# Design review: a helical minibinder against a DUF4145 domain-containing protein

## The starting design and how it sat

The starting design was a 94-residue minibinder that laid two helices against its target, a DUF4145 domain-containing protein from Rhizobiaceae.

Target sequence: MKNLQKRLSTIILLVNSTTAFADPAAKAAVIEELREISKIANLQPLNRRRLLAVLHLARSLETSLREVVDSNGIVVEAKKRNMGGYLSALADHAPPLVNYTVKHNCIRDVTKVRNRIAHTAGSYPQNDNLVEATAQAAYACLSLILR

Starting design: SEEEEEEVKFLKKLIEDHKQNIENYAKQIEFFAKMAEEYKEELKKAGKEGKEELEEKLEDIRNAIEFLYEFKKSDAKELKKLKKKLKKAEKKLS

In silico complex, binder last:
């Protein structure tokens, strides 16, 4: 989890330095969401820390995806206004705003992980490597969409 | 075969994605390096409290650049694997 805290600092630096957010309130909310992960650096039990870190990373990514979709005027169906729908819309945009590999990795390491732990009591990220993979996939996506 | 042609097309797509990611991380390293130079100039003018804040920002930038080099290395390793797979797939077509 120490690598997560250093990666978190890097993610916050990216978000704070971007001009891609049209709504400054959304940018501030994403930064505050990421800072929640810092508050839980020593939280016990370990499963709770992992759960909250993934949830905060996923919420930060989804809010950023929505902001970029909306600021680019990309229309997404109401039923598809979710992380997967935003990723698809950005990948299908002309020009694409994410590539297939980044979209695929985000679905695998952020969306599916978040959905599993959000919908099943007693479900937690199995280890710190899964949380690190979530953080890495989120950063790769944010680095493309927040350029 | 059609399956072999689709594999080549898919491998080329993945190769291009990893090249794009590497290039993007290089641009971010350059951006953060410029930001660090600006903070170093501000550091020359800072009082005691301002100096501490700027030094923390510079440490954050240093860490970010380190992780970006790690990300580039990871994509480069995957790129090498994909290029080997592409060569094998192209031989099946010839």
């Amino acid at each position: 989890m120490k690598n997560l805290q250093k990666r978190l600092s890097t993610i916050i630096l990216l978000v704070n330095s971007t001009t891609a957010f049209a709504d400054p309130a959304a940018k501030a909310a994403v930064i505050e969401e990421l800072r929640e992960i810092s508050k839980i650096a020593n939280l016990q039990p370990l499963n709770r820390r992992r759960l909250l870190a993934v949830l905060h990373l996923a919420r930060s990514l989804e809010t950023s995806l929505r902001e970029v979709v909306d600021s680019n005027g990309i229309v997404v169906e109401a039923k598809k206004r979710n992380m997967g729908g935003y990723l698809s819309a950005l990948a299908d945009h002309a020009p694409p705003l994410v590539n297939y590999t980044v979209k695929h990795n985000c679905i695998r390491d952020v969306t599916k992980v978040r959905n599993r732990i959000a919908h099943t009591a007693g479900s937690y990220p199995q280890n710190d490597n899964l949380v690190e993979a979530t953080a890495q996939a989120a950063y790769a996506c944010l680095s493309l969409i927040l350029r | 075969s059609e399956e072999e042609e689709e594999e080549v097309k898919f491998l080329k797509k993945l190769i291009e994605d990893h090249k794009q990611n590497i290039e993007n991380y290089a641009k971010q390293i350059e951006f953060f390096a410029k930001m660090a130079e600006e903070y170093k100039e501000e550091l020359k003018k800072a009082g005691k409290e301002g100096k501490e804040e700027l030094e923390e920002k510079l440490e954050d930038i240093r860490n970010a650049i380190e992780f970006l080099y790690e990300f580039k290395k990871s994509d480069a390793k995957e790129l090498k694997k994909l290029k080997k797979k592409l060569k094998k797939a192209e031989k099946k077509l010839s």

On the binder's first helix, Phe10, Lys13 and Leu14 gathered around target Tyr100, while Asp17, His18, Gln20 and Asn21 met the target's Asn99 to Thr101 stretch. Further along, binder Asn24, Tyr25 and Gln28 faced the target helix bearing Tyr139, Ser143 and Leu144, and binder Phe31 and Phe32 reached target Ser17 and Leu13, respectively. From the second helix, Ala64, Phe67, Leu68 and Phe71 covered target Lys6, Arg7, Thr10, Gln136 and Tyr139.

All structures and changes in binding described here were computed, and none was checked by experiment. Each trial was built on, and compared with, the best design up to that point, called the template.

## The target's Asn99 loop and the surface around Thr10

In trial 1, predicted engagement of the target by the Q20E variant intensified. Binder Gln20 had hydrogen-bonded to target Asn99, and the similarly shaped glutamate kept that bond while adding a salt bridge to target Arg147. Elsewhere, binder Gln28 lost its hydrogen bond to the backbone of target Ser143. The new charge pair plausibly outweighed that loss, at least in this sequence context. Q20E was carried into the template.

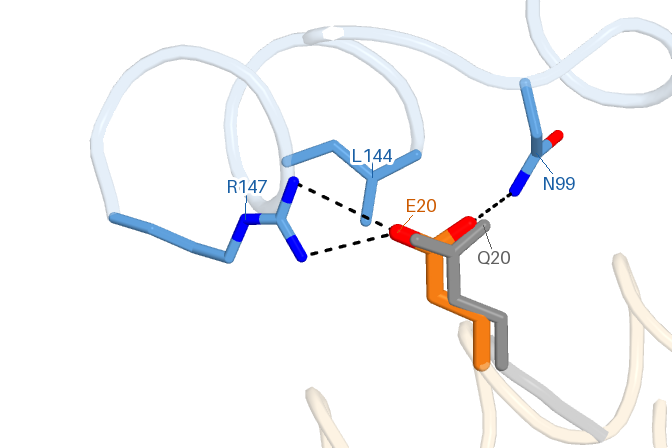
Q20E beside target Asn99, Leu144 and Arg147, with the old side chain in gray, the new one in orange and target residues in blue. The close-ups each come from a single predicted structure, whose polar contacts are dashed; the description keeps to bonds found in a majority of the models.

When A64L was modeled in trial 2, the complex was severely destabilized. Binder Ala64 had rested against target Thr10, whereas leucine also reached target Leu13 and Tyr139. Touching more residues need not mean fitting better: where helices approach closely, a methyl group may be all there is room for, and leucine probably crowded the surrounding interface. The template kept its alanine.

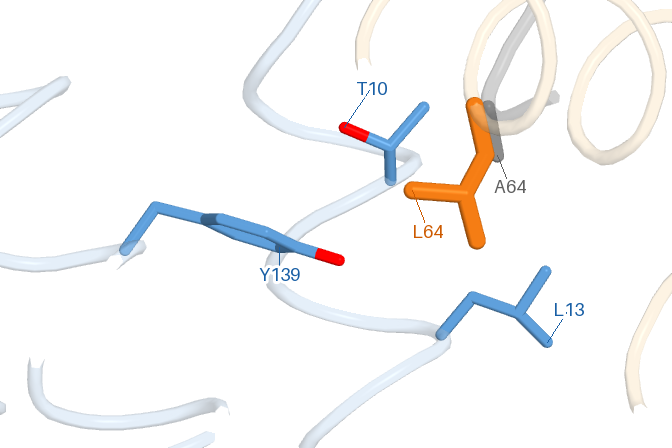
A64L with target Thr10, Leu13 and Tyr139.

## The flanks at target Tyr100, Leu13 and Ser17

Per the model, K13M in trial 3 probably left recognition of the target intact. Binder Lys13 had lain against target Tyr100, and methionine did the same. Both offer a long, flexible chain to an aromatic ring, which suggested that lysine's charge mattered little here. The substitution was not adopted.

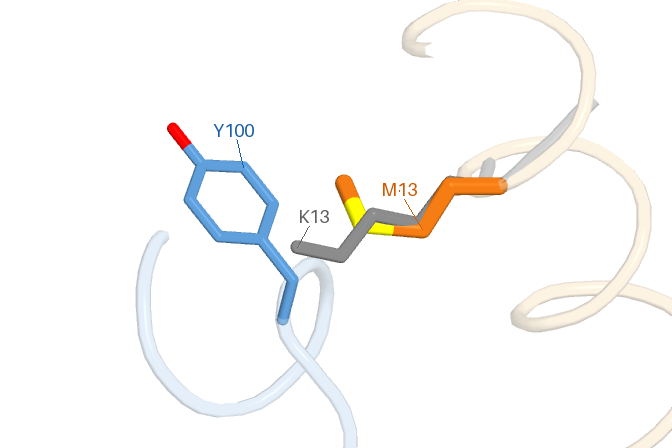
K13M next to target Tyr100.

Under F32S, in trial 4, interaction with the target was predicted to be disfavored. Binder Phe32 had covered target Leu13, which the small, polar serine only grazed. Binder Met35 came into contact with that leucine, while binder Asp17 lost its hydrogen bond to the backbone of target Tyr100. Weaker hydrophobic cover was the likeliest cause, with the methionine apparently unable to make up for the ring. Phe32 stayed.

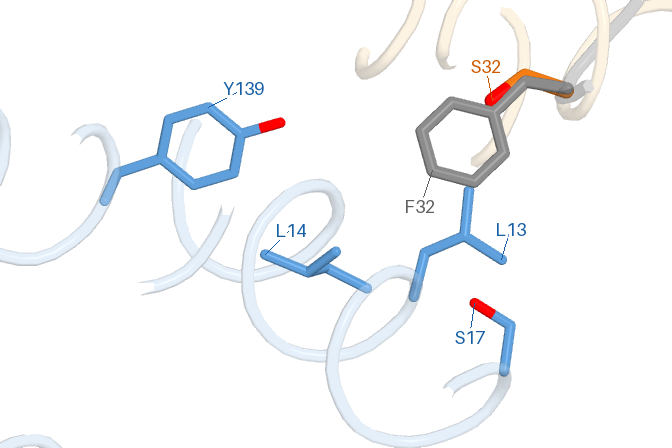
F32S among target Leu13, Leu14, Ser17 and Tyr139.

In trial 5, computed engagement by the D60Q variant persisted essentially unchanged. Binder Asp60 had only brushed target Ser9. Glutamine hydrogen-bonded to both the side chain and backbone of that serine and leaned on target Leu13. These additions brought no clear benefit, perhaps because hydrogen bonds at an interface's edge largely replace bonds to water. The template was left as it was.

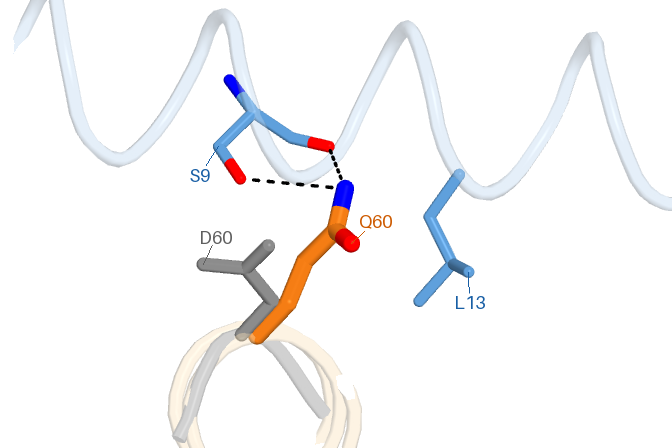
D60Q with target Ser9 and Leu13.

When F31Q was modeled in trial 6, the complex was largely unaffected. Binder Phe31 had rested on target Ser17, and glutamine found no lasting contact with the target. A ring against a small polar residue evidently contributed little, in contrast to the neighboring ring against a leucine. F31Q was not carried forward.

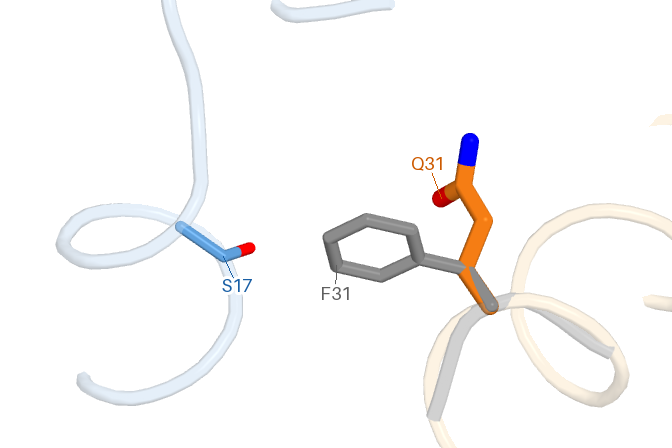
F31Q near target Ser17.

## Along the target helices bearing Ser143 and Lys6

Trial 7 combined E20L and I61Q, which, per the model, probably impaired recognition of the target severely. Binder Glu20 had held a hydrogen bond to target Asn99 and a salt bridge to target Arg147; leucine could form neither and made no stable contact. Binder position 61 skimmed target Leu13 both before and after. The lost polar bonds were the visible explanation, but replacing a hydrophobic isoleucine might also have disturbed the binder's own packing, so the cost could not be assigned to either substitution. Both were discarded.

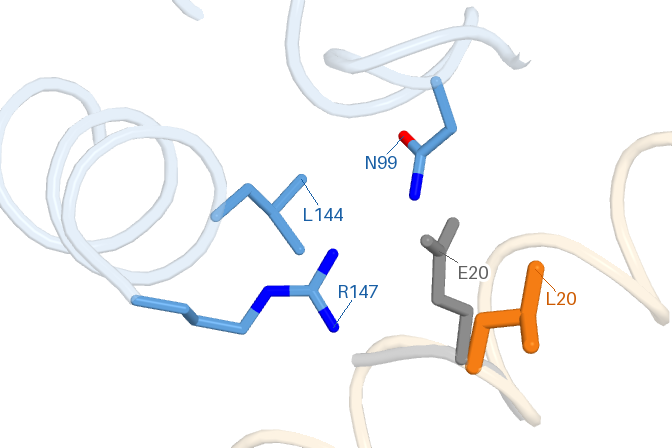
E20L with target Asn99, Leu144 and Arg147.

Under N24V and F67V, paired in trial 8, interaction with the target was predicted to be favored. Binder Asn24 had hydrogen-bonded to the side chain and backbone of target Ser143 and touched target Leu144 and Arg147, whereas valine simply sat against the serine. Binder Phe67 had contacted only target Arg7 in the template, but the smaller valine met target Lys6, Arg7 and Thr10. Nearby, binder Gln28 gained packing against target Tyr139 and a hydrogen bond to target Ser143, and binder Asn63 reached target Lys6.

Compact nonpolar side chains may have let the helices settle more snugly, although the share of each substitution was not separated. Both joined Q20E in the template.

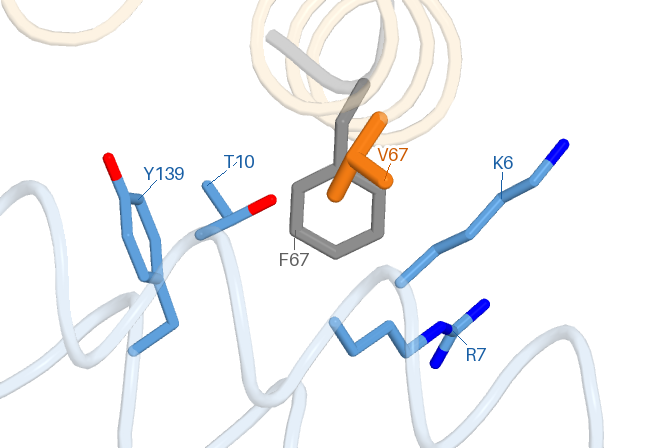
F67V among target Lys6, Arg7, Thr10 and Tyr139.

In trial 9, predicted engagement by the variant carrying D60H and N63W stayed about the same. Binder Asp60 had been in marginal contact with target Ser9, and histidine only skirted that residue and target Leu13. Tryptophan preserved the contact that binder Asn63 had made with target Lys6 and extended it to target Ser9. This polar edge seemed to accommodate a large ring without rewarding it. Neither substitution was kept.

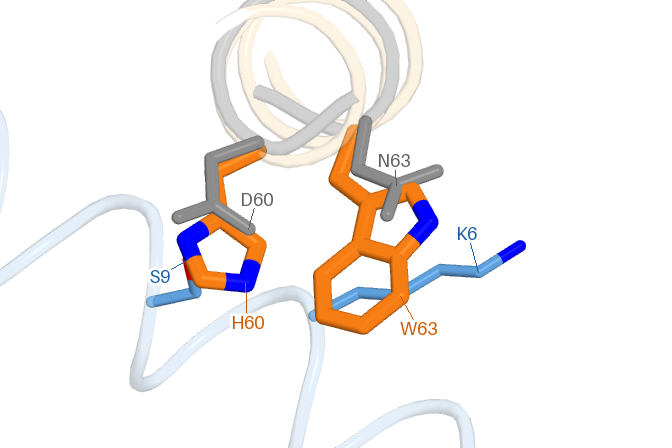
N63W and D60H beside target Lys6 and Ser9.

## Around the target's Asn99 to Thr101 stretch

When F10L was modeled in trial 10, the stability of the complex hardly moved. Binder Phe10 had packed against target Tyr100, which the shorter leucine scarcely reached. Close contact between these rings therefore appeared dispensable, possibly because it lay at the far end of the interface. The template retained Phe10.

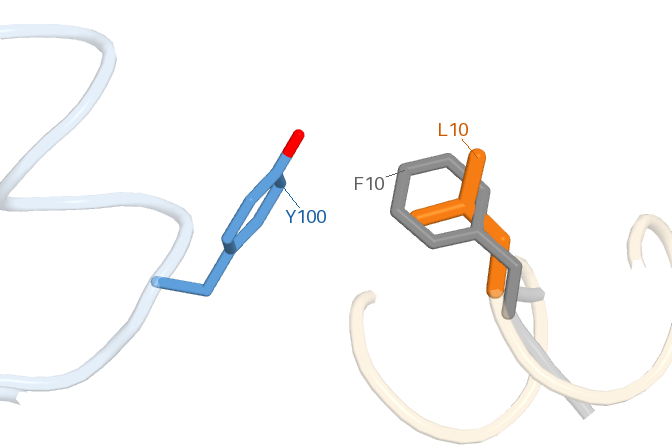
F10L next to target Tyr100.

Per the model, E20Q with A33K in trial 11 probably left recognition intact. Returning binder position 20 to glutamine removed the salt bridge to target Arg147 but preserved the hydrogen bond to target Asn99 and the contact with target Leu144. Binder position 33 had no persistent target contact in either form.

This qualified the lesson of trial 1. The salt bridge may have mattered less once the valines were present, or A33K may have offset its loss indirectly. Bonding to target Asn99 was something both glutamate and glutamine did and leucine could not. The template did not change.

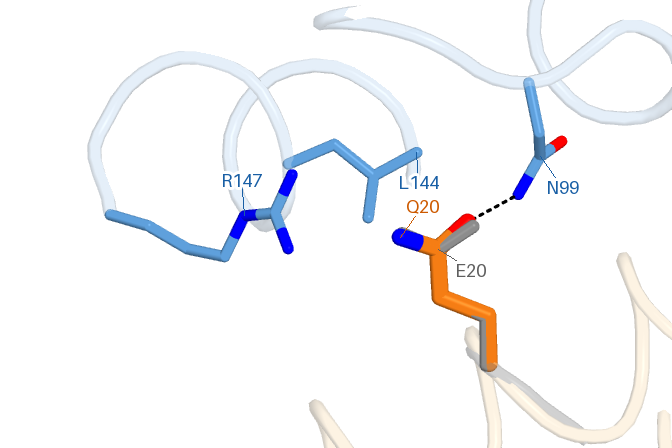
E20Q with target Asn99, Leu144 and Arg147.

Under D17Y and V24Q, in trial 12, interaction was predicted to be strongly disfavored. The variant could not be placed reliably on the target, so its contacts were unknown. In the template, binder Asp17 had nestled against target Asn99 and Thr101, hydrogen-bonding to the backbone of target Tyr100 and Thr101 and to the threonine's hydroxyl. A bulky tyrosine was unlikely to reproduce that short-range arrangement. However, glutamine could also have spoiled the fit of binder Val24 against target Ser143. The pair was rejected.

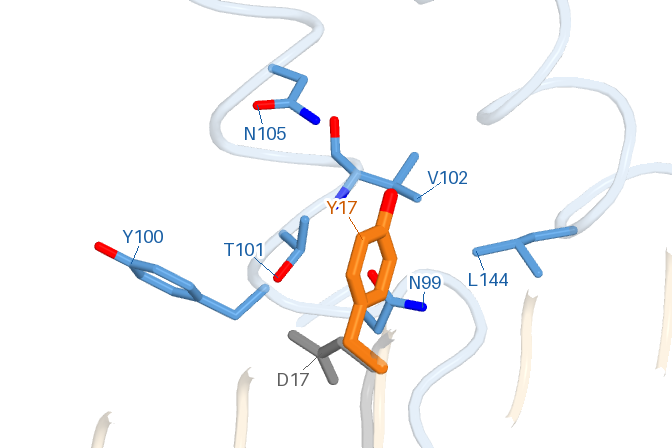
D17Y, overlaid on the template's pose, with target Asn99, Tyr100, Thr101, Val102, Asn105 and Leu144.

## From target Ser17 to Tyr139

In trial 13, modeled engagement by the F31Y variant held steady. Tyrosine lay on target Ser17 as binder Phe31 had, and its hydroxyl added no hydrogen bond to the target. Together with F31Q, this suggested a permissive position. The substitution was not taken up.

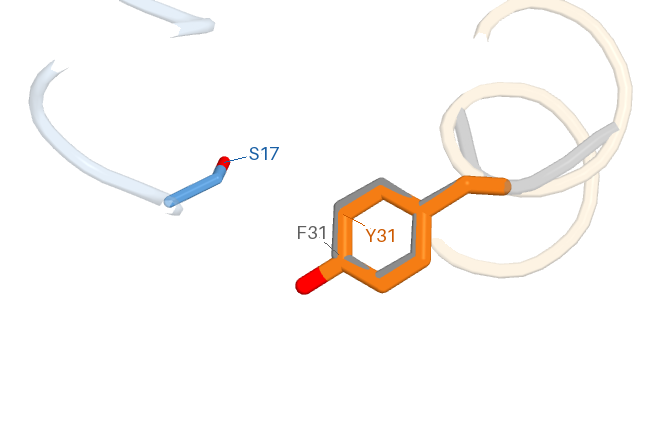
F31Y near target Ser17.

When V24A and Y25N were modeled together in trial 14, the complex was greatly destabilized. Binder Val24 had packed against target Ser143, but alanine made only glancing contact with it and target Leu144. Asparagine replaced the packing of binder Tyr25 on target Tyr139 with a hydrogen bond. Binder Gln28 also lost its packing on that tyrosine and its hydrogen bonds to target Tyr139 and Ser143, though binder Leu68 gained contact with target Thr10. Shrinking adjacent side chains probably hollowed out the center of the interface and left the glutamine unsupported. Neither substitution was retained.

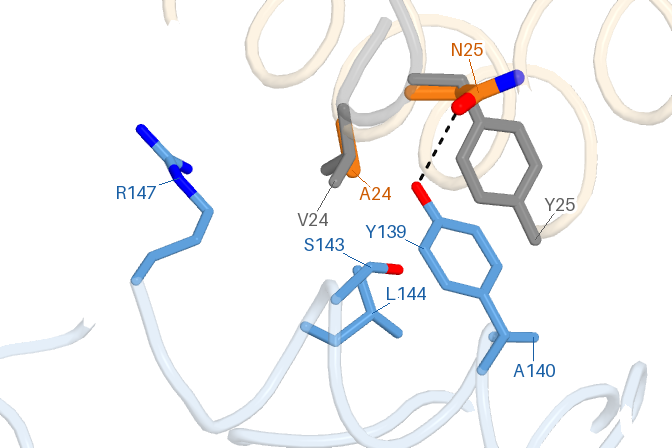
V24A and Y25N facing target Tyr139, Ala140, Ser143, Leu144 and Arg147.

## The target's Lys6 and Arg7 edge and adjoining surfaces

Per the model, E66V in trial 15 probably preserved recognition of the target. Binder Glu66 had formed a salt bridge with target Lys6, whereas valine had no regular partner on the target. The bridge between binder Glu70 and target Arg7 disappeared too. Such charge pairs compete with water and may have been worth little at this edge. Glu66 remained in the template.

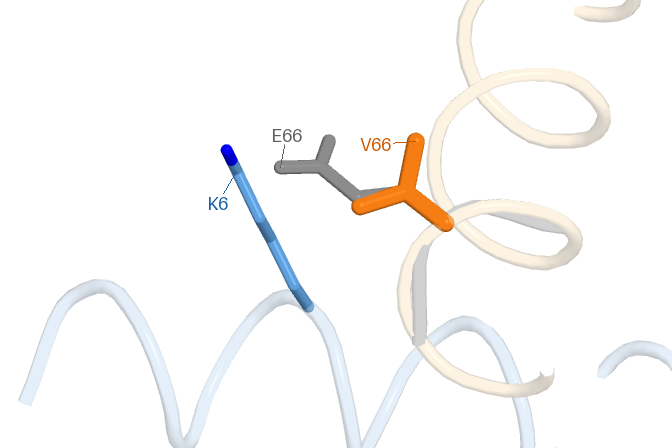
E66V beside target Lys6.

Under Y25V and E70S, in trial 16, the computed interaction was disfavored. Valine hardly reached target Tyr139, on which binder Tyr25 had rested, and serine gave up the salt bridge from binder Glu70 to target Arg7. Binder Leu68 gained contact with target Thr10, while binder Asn63 lost contact with target Lys6. Because the same bridge had vanished without clear cost in trial 15, the missing ring was the likelier cause, though it was not tested alone. Both substitutions were dropped.

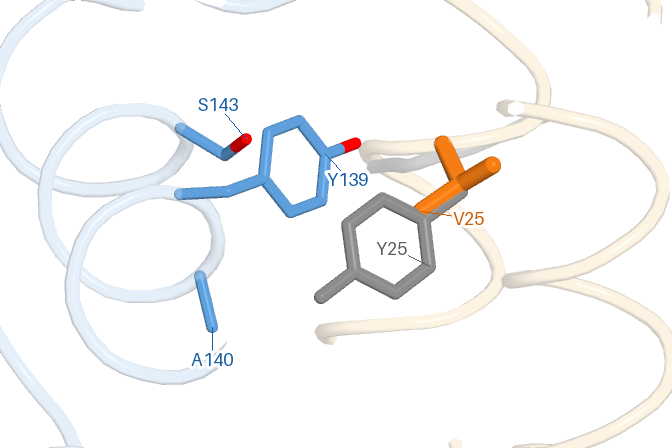
Y25V with target Tyr139, Ala140 and Ser143.

In trial 17, predicted engagement by the I61L variant was much as before. Binder Ile61 had only grazed target Leu13, and leucine made fuller contact with it. The contacts did not explain why that closer packing brought no gain. The template kept isoleucine.

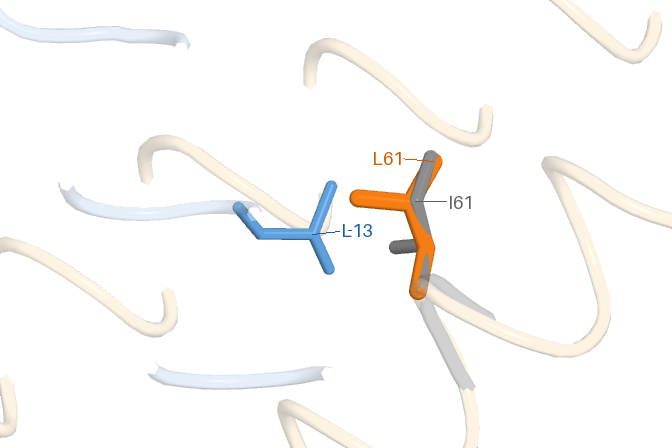
I61L next to target Leu13.

When D60R was modeled in trial 18, the complex was essentially unaffected. Arginine, like binder Asp60 before it, only brushed target Ser9, and the salt bridge from binder Glu70 to target Arg7 was again lost. Tolerance of a charge reversal reinforced the impression that binder position 60 contributed little. D60R was not adopted.

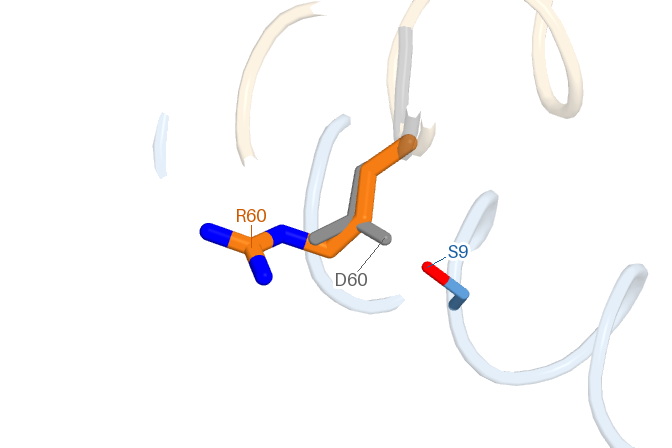
D60R near target Ser9.

## The whole interface and what the target wants

The best design overall was the template from trial 8, carrying Q20E, N24V and F67V. It was predicted to bind far better than the starting design, and its interface was modeled with confidence.

Final design: SEEEEEEVKFLKKLIEDHKENIEVYAKQIEFFAKMAEEYKEELKKAGKEGKEELEEKLEDIRNAIEVLYEFKKSDAKELKKLKKKLKKAEKKLS

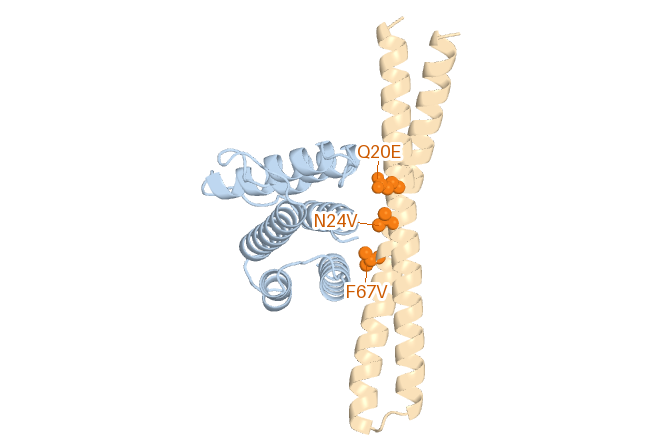
The final complex, with the target in pale blue, the binder in pale orange and the Q20E, N24V and F67V side chains as orange spheres.

The predictions favored large rings at selected sites and compact side chains nearby. On the binder, that meant Phe32 over target Leu13 and, on the evidence of paired substitutions, Tyr25 against target Tyr139. It also meant a small Ala64 against target Thr10, with Val24 at target Ser143 and Val67 at target Lys6, Arg7 and Thr10, the valines having been favored as a pair.

The favored polar arrangement placed binder Asp17 against the backbone of target Tyr100 and Thr101, glutamate or glutamine at binder position 20 beside target Asn99, and binder Gln28 between target Tyr139 and Ser143. Glutamate, which also reached target Arg147, had the advantage in the starting context. Support for the binder's Asp17 and Gln28 was indirect, since the former was changed only in a pair and the latter never.

The predictions argued against bulk at binder position 64 and a small polar residue at 32. Less directly, they discouraged a large ring at 17, a nonpolar residue at 20 combined with a polar one at 61, and removal of the ring at 25. Binder positions 10, 13, 31, 60, 63 and 66 tolerated what was tried without improving, so the models favored a close central fit over additional contacts around the rim.